# A nanobody against a Roseateles DUF3060 protein

The target was a DUF3060 domain-containing protein from Roseateles, possibly just one domain of it.

Target sequence: MICTIAIAALPLSVHAQPKGVGAIEVNDKVISISGNGHQRTFPCNGRKLEVMGSDHVVTTTGECSHVDVSGANNTVNTAIQAKGVLEVAGANQKVNWKAAGEIRQEISGSDHRIVRVP

Starting nanobody (VHH) sequence: QVQLVESGGGLVQAGGSLRLSCAASGRTFIIKEMGWFRQAPGKERDIVAAIESESDFIYYADSVKGRFTISRDNAKNTVYLQMNSLKPEDTAVYYCNAKTRRVGGGPFERSWGQGTQVTVSS

Computed backbone of the complex, before any changes:
């Protein structure tokens, strides 16, 4: 096997790496993450990114049309289309976002760190 | 499409208890998450607690841990917030929130209730 010993090697994928629980739904319209502790990267491809629950670390490639982060203690690194939407609710969300144009932001809740990045 | 109705708010003395209810109704929908937010005068709307429908995930804000308990009744599409040891700083309008979608797919929508006032006197 390549250098990644197939961590996939069935049960041995339970190393020290945190393992998330809860549903992940991916289709042609939405990427939806719920539960706790998922650490994932998705190509957004103009879809909506929905992060619910807690302690997720989510990174996207490409651009999302809409990013909606709720629950608590989630970290999201994402790019948003011009005229897209960023919604953040809940508590202690860390969102690093970039966009080539203006977006609409709807922010509620507390203790967020929401930063536009180059 | 989905309506959220809060009940159970009111006036209570410090140290007292209240139980809030939020019933979700509407045409065919799937609920992924329900929760409670609150907004005191002059402040932003803050999360209080949240619960997922299909997992054991529950969140509490630090300010309410040990005093508030969120629970759900999936058969009634209802979420509850048991609020014990109430303090004057808990005074706020409490809003129910839900992430729902139509059966058959599509993106989730976030819905809010109209709010119920909780007033805690010293």
């Amino acid at each position: 096997m390549i250098c990644t010993i197939a961590i996939a090697a069935l049960p041995l994928s339970v190393h020290a790496q945190p393992k998330g629980v809860g549903a992940i739904e991916v289709n042609d319209k939405v990427i939806s993450i719920s539960g706790n502790g998922h650490q994932r990267t998705f190509p957004c491809n103009g879809r909506k990114l929905e992060v619910m629950g807690s302690d997720h670390v989510v990174t996207t490639t490409g651009e999302c049309s809409h990013v909606d982060v709720s629950g608590a203690n989630n970290t999201v690194n994402t790019a948003i289309q011009a005229k897209g939407v960023l919604e953040v609710a809940g508590a202690n969300q860390k969102v690093n976002w970039k966009a080539a144009g203006e977006i609409r932001q709807e922010i509620s809740g507390s203790d967020h760190r929401i930063v536009r990045v180059p | 499409q989905v309506q959220l109705v809060e009940s159970g708010g009111g006036l209570v003395q410090a140290g007292g208890s209240l139980r809030l209810s939020c019933a979700a109704s509407g045409r065919t929908f799937i609920i992924k998450e329900m929760g409670w937010f609150r907004q005191a005068p002059g402040k932003e709307r803050d999360i209080v607690a949240a619960i997922e429908s299909e997992s054991d995930f529950i969140y509490y804000a630090d300010s309410v841990k040990g005093r508030f308990t969120i629970s759900r009744d999936n058969a009634k599409n209802t979420v509850y917030l048991q609020m014990n040891s109430l303090k004057p700083e808990d005074t706020a309008v409490y809003y129910c929130n839900a992430k729902t979608r139509r059966v058959g797919g599509g993106p989730f929508e976030r819905s809010w209730g109209q709010g119920t006032q909780v007033t805690v006197s010293s």

The target site combined strand residues, including E25, E50, M52, D68, S70 and E87, with loops rich in glycine, alanine and serine. Numbering runs sequentially along each chain, not by an antibody scheme. All structures and effects on binding came from computational prediction, and none was measured. Mutations always refer to the binder.

## The three CDR loops

The first variant made R110→L in CDR3. The starting design had no reliable pose, so the arginine had no assignable contacts. Predicted binding was reduced. The leucine variant also lacked a reliable pose, leaving the comparison uncertain and unexplained.

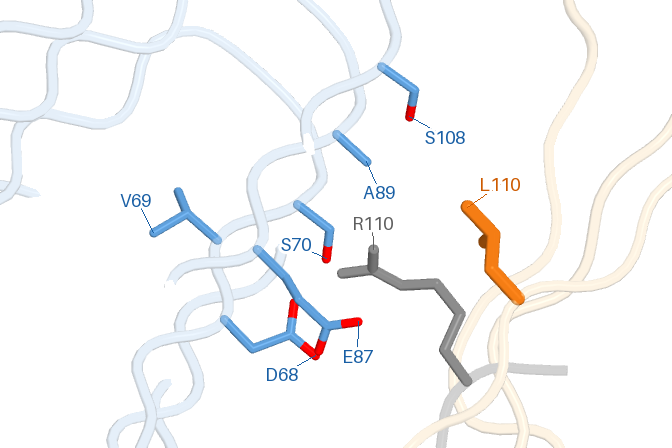
R110→L near target D68, S70 and E87, with the old side chain gray, the new one orange and target residues blue. In every panel, a dashed line is a polar contact in that particular model; a bond that most other predictions lack is treated as absent in the text.

F57→W, in CDR2, again replaced a residue whose contacts were unknown. This mutation was expected to help, and gave the best design so far. A pose emerged in which W57 lay against target G35, G53 and G71, hydrogen bonding to the G35 backbone and to target S54. Glycines leave backbone exposed, which probably suited a broad, flat ring with an NH donor.

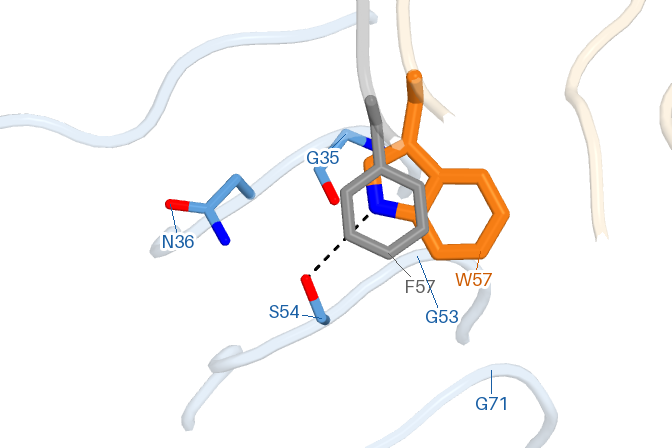
F57→W with target G35, G53, S54 and G71.

E33→W in CDR1 came together with G106→V in CDR3. E33 had only grazed target M52, G53 and S70, and G106 had brushed target V30. Predicted binding was improved, and both mutations were carried forward. W33 packed against target M52 and S70, while V106 made no lasting contact. Covering the methionine was a plausible benefit, but this variant could not separate the two mutations.

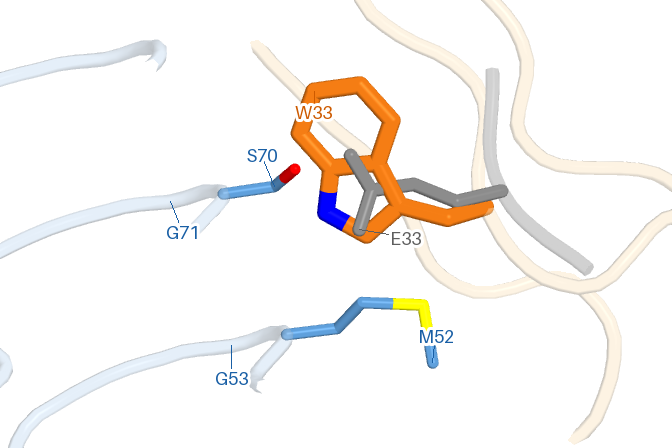
E33→W with target M52, G53, S70 and G71.

## Binder positions 59 and 110

Y59→K replaced a CDR2 tyrosine that rested on target A72. It was expected to hurt badly, and the model could no longer place the binder with confidence. A flexible, charged side chain was probably a poor cover for a small nonpolar residue.

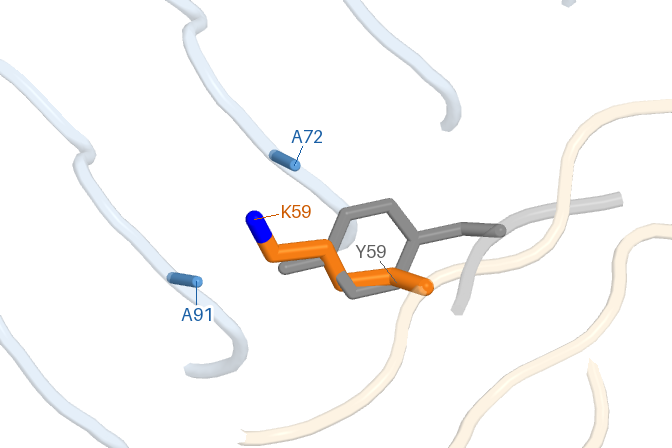
Y59→K with target A72 and A91.

R110→K altered an arginine that now formed salt bridges with target D68 and E87 and a hydrogen bond to target S70. Predicted binding was reduced. K110 kept only the E87 bridge. Binder K32 and K99 gained polar contacts, but W33 came off target S70. Charge alone seemed insufficient, since arginine's wide guanidinium group can engage more partners at once than lysine's amine.

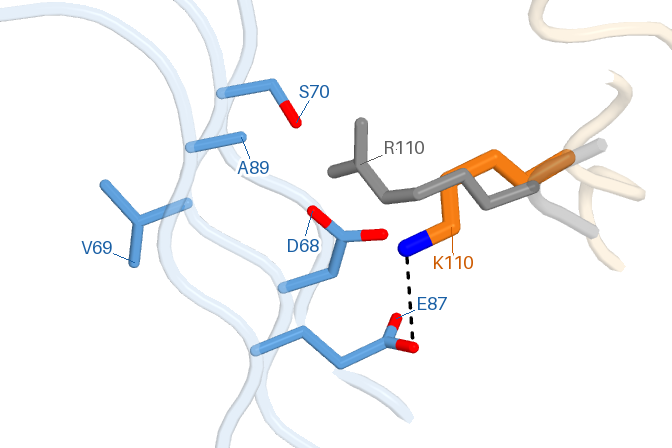
R110→K with target D68, S70 and E87.

R110→Y put an aromatic ring in place of the same arginine and its three polar contacts. Predicted binding was greatly reduced, and no dependable pose remained. Tyrosine likely offered the two target carboxylates too little, having no positive charge.

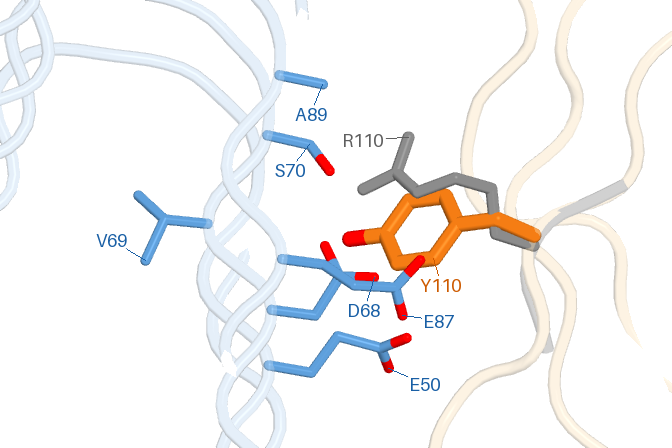
R110→Y laid onto the earlier design's pose, with target D68, S70 and E87.

Y59→F removed just the hydroxyl from the ring on target A72. Predicted binding was essentially unchanged, and Y59 stayed. F59 packed against target A72 and A91, suggesting that the ring mattered here and the hydroxyl was dispensable.

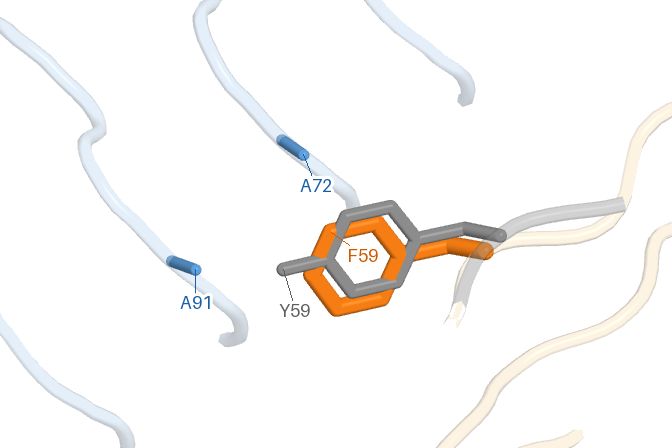
Y59→F with target A72 and A91.

## Around target M52 and the neighbouring loops

K32→R changed a CDR1 lysine that lay against target M52. It was expected to help, and this variant became the best design so far. R32 kept that packing and added a hydrogen bond to target S34. Binder E52 also bonded to S34, and the backbone of binder G105 to target E25 and N27. The benefit may have come from this wider network as much as from arginine's extra donors.

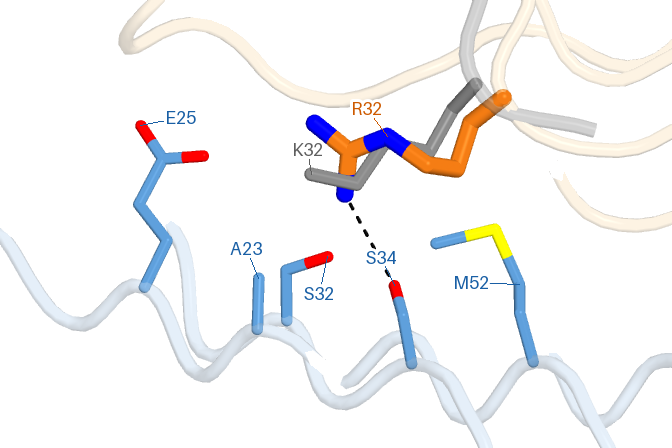
K32→R with target E25, S32, S34 and M52.

G105→N added a side chain to the CDR3 glycine whose backbone bonded to target E25 and N27. Predicted binding was about the same, so G105 remained. N105 packed against N27 instead, while binder E52 lost its bond to target S34 and binder K99 its packing on target D68. Those contacts were apparently not essential.

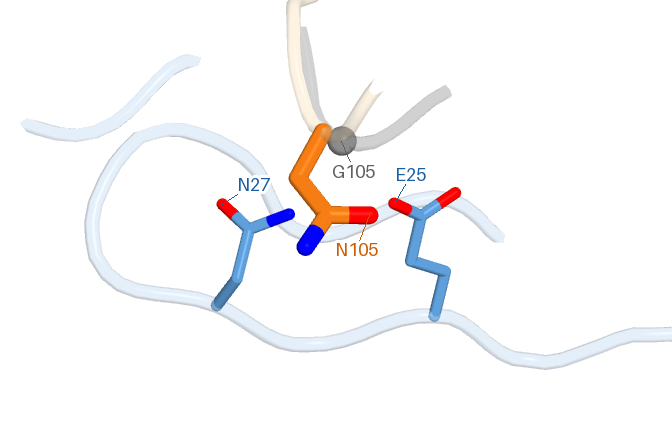
G105→N with target E25 and N27.

W33→E restored the original glutamate where tryptophan now covered target M52, S70 and G71. This was expected to hurt. E33 made only a hydrogen bond to S70. Binder R32 shifted from target S34 to target S32 and E50, and framework residues F37 and D46 lost contacts. Because V106 was still present, this variant isolated a contribution from W33, probably its broad packing surface.

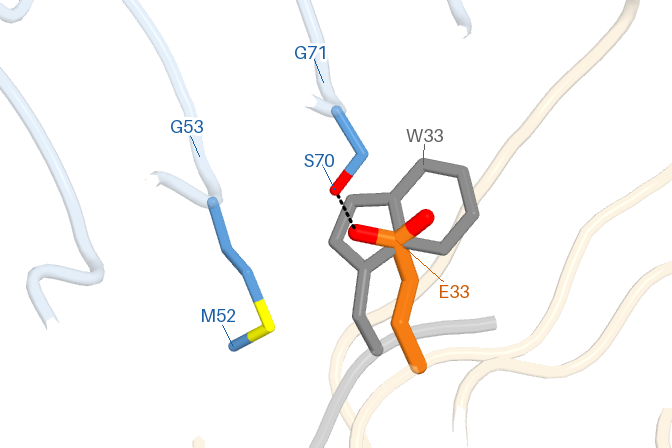
W33→E with target M52, G53, S70 and G71.

R32→W was paired with R110→N. R32 had touched target S34 and M52, while R110 had held target D68, E87 and S70. Predicted binding was sharply reduced. W32 packed on S34, N110 scarcely reached E87, and binder W33 lost its packing on M52 and S70. Losing the salt bridges was a likely cause, though the pair alone could not establish that.

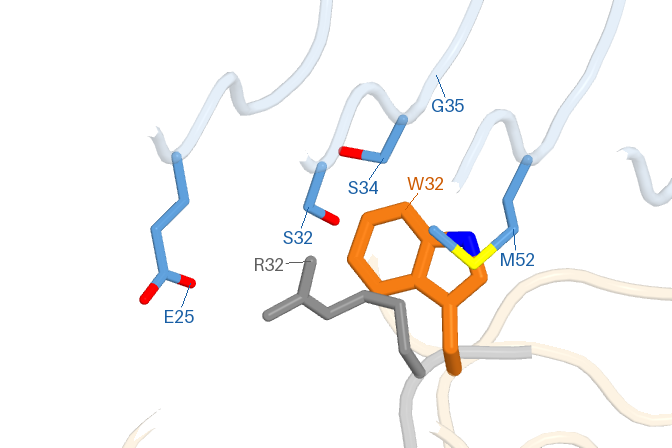
R32→W with target S32, S34 and M52.

Y59→S shrank the side chain resting on target A72 to a small polar one. The mutation was expected to hurt severely, and left no trustworthy pose. With the lysine and phenylalanine results, this suggested a need for an aromatic ring that a hydroxyl could not meet.

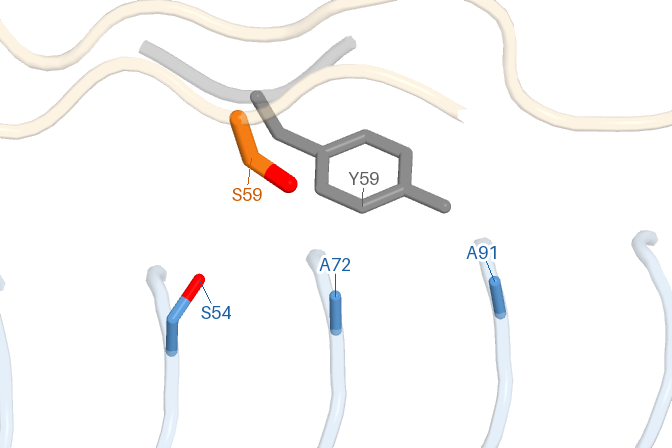
Y59→S with target S54, A72 and A91.

R32→W was then made alone, replacing the arginine that bonded to target S34 and packed on target M52. Predicted binding was roughly unchanged, and R32 was retained. W32 packed against target A23 and M52, perhaps trading a hydrogen bond for nonpolar contact. This pointed to R110→N as the main liability in the earlier pair.

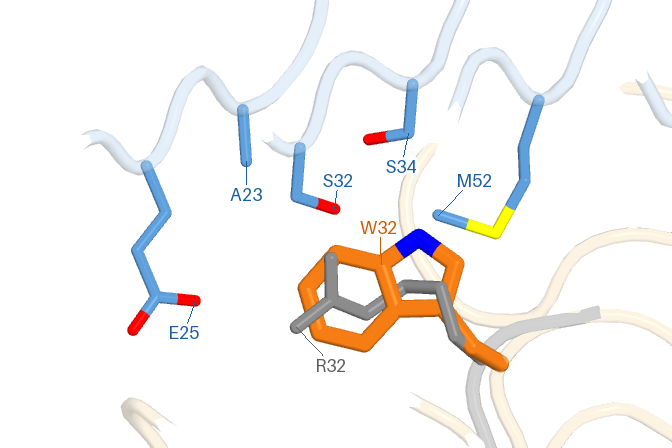
R32→W with target A23, S34 and M52.

## The interface margins and CDR1

P107→E replaced a CDR3 proline lying against target V30 and K48. Predicted binding was effectively unchanged, and the proline stayed. E107 made only glancing contact with target K29 and E50. Binder V106 gained packing on K29, while binder G105 lost its backbone bonds. This part of the loop seemed able to rearrange at little cost.

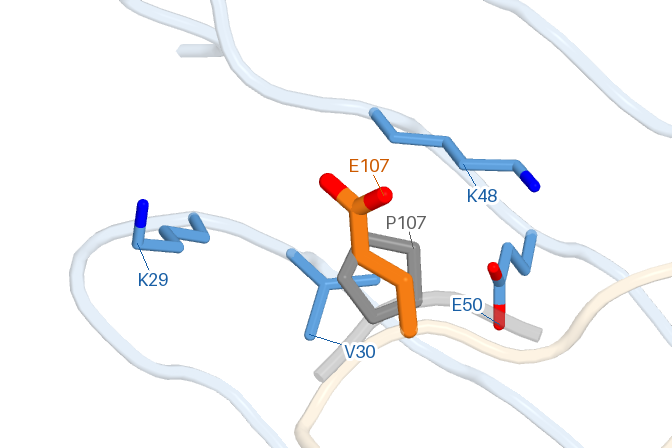
P107→E with target K29, V30, K48 and E50.

S53→P changed a CDR2 serine with no persistent target contact. Predicted binding was improved, making this the best design so far. P53 had no persistent contact either. However, binder R32 exchanged target S34 for a hydrogen bond to target S32 and a salt bridge with target E50, and binder F37 moved from target A89 and G90 to G109. Proline may have stiffened CDR2 favorably, but its contacts did not explain the gain.

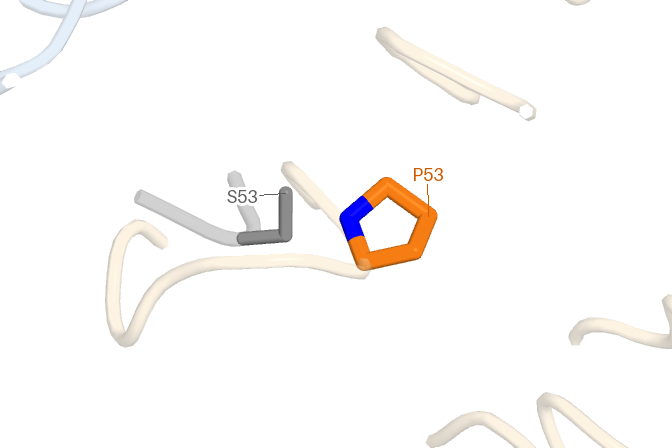
S53→P, with no target residue close enough to be drawn.

I58→T in CDR2 was combined with P107→E. I58 had no stable target contact, and P107 packed against target K48. Predicted binding was about level, so neither mutation was kept. T58 likewise made no steady contact, while E107 formed a salt bridge with K48. Such a bridge may add little if it stays exposed to water, although the two mutations could also have offset each other.

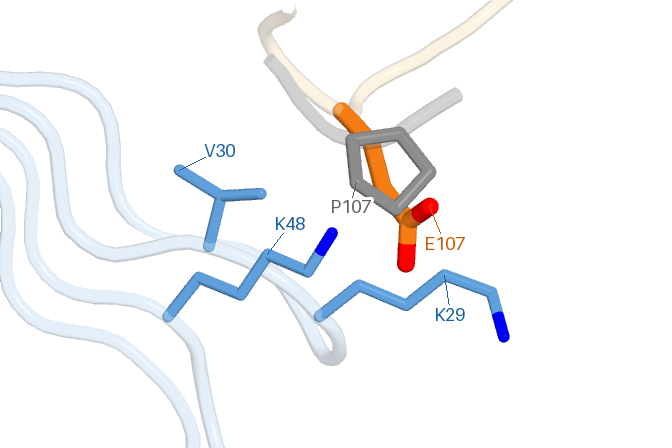
P107→E with target K29, V30 and K48.

R32→H replaced the arginine that now engaged target S32, E50 and M52. It was expected to hurt considerably. H32 kept only the M52 packing, and binder F37 and W57 lost some of their packing contacts. Histidine is shorter and mostly neutral, so it probably supplied neither arginine's polar reach nor tryptophan's broad surface, though tryptophan had been tested before P53 was present.

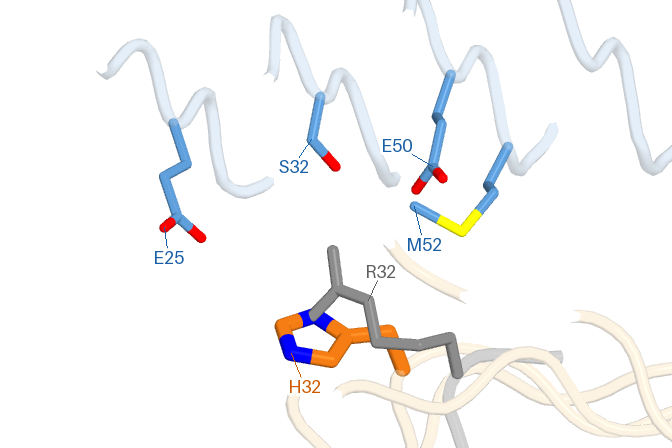
R32→H with target E25, S32, E50 and M52.

## What this target wants from a binder

The best design overall carried K32→R, E33→W, S53→P, F57→W and G106→V. Its predicted binding was greatly improved over the start, with moderate confidence in the modelled interface.

Final sequence: QVQLVESGGGLVQAGGSLRLSCAASGRTFIIRWMGWFRQAPGKERDIVAAIEPESDWIYYADSVKGRFTISRDNAKNTVYLQMNSLKPEDTAVYYCNAKTRRVGGVPFERSWGQGTQVTVSS

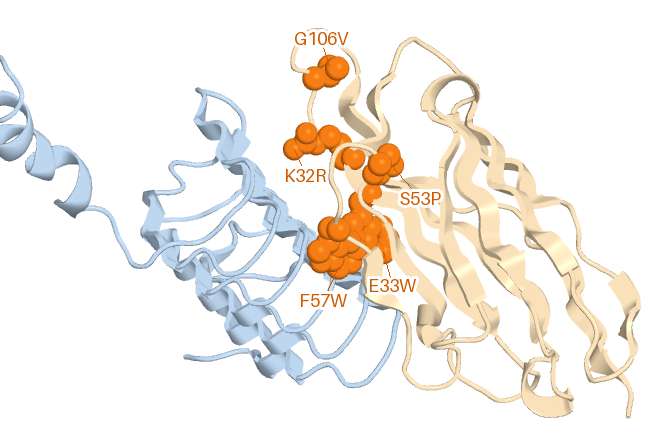
The whole final complex, with the target pale blue, the binder pale orange and side chains that differ from the start as orange spheres.

The predictions favored aromatic rings over the target's flat and nonpolar patches: binder W33 on target M52 and S70, W57 on target G53 and G71, and Y or F at binder position 59 on target A72 and A91.

They also favored positive charge facing the target's acidic strands. Binder R110 bridged target D68 and E87, and no tested replacement matched it. Binder R32 paired with target E50, although tryptophan was tolerated there in an earlier design. Binder K99 and R101 made further salt bridges, and framework residues met the target around G109, but these positions were never mutated.

Proline was favored at binder position 53, probably indirectly. Positions 58, 105 and 107 tolerated the changes tried, and V106 was never isolated. The predictions argued against glutamate at 33, lysine or serine at 59, histidine at 32, and giving up the arginine at 110.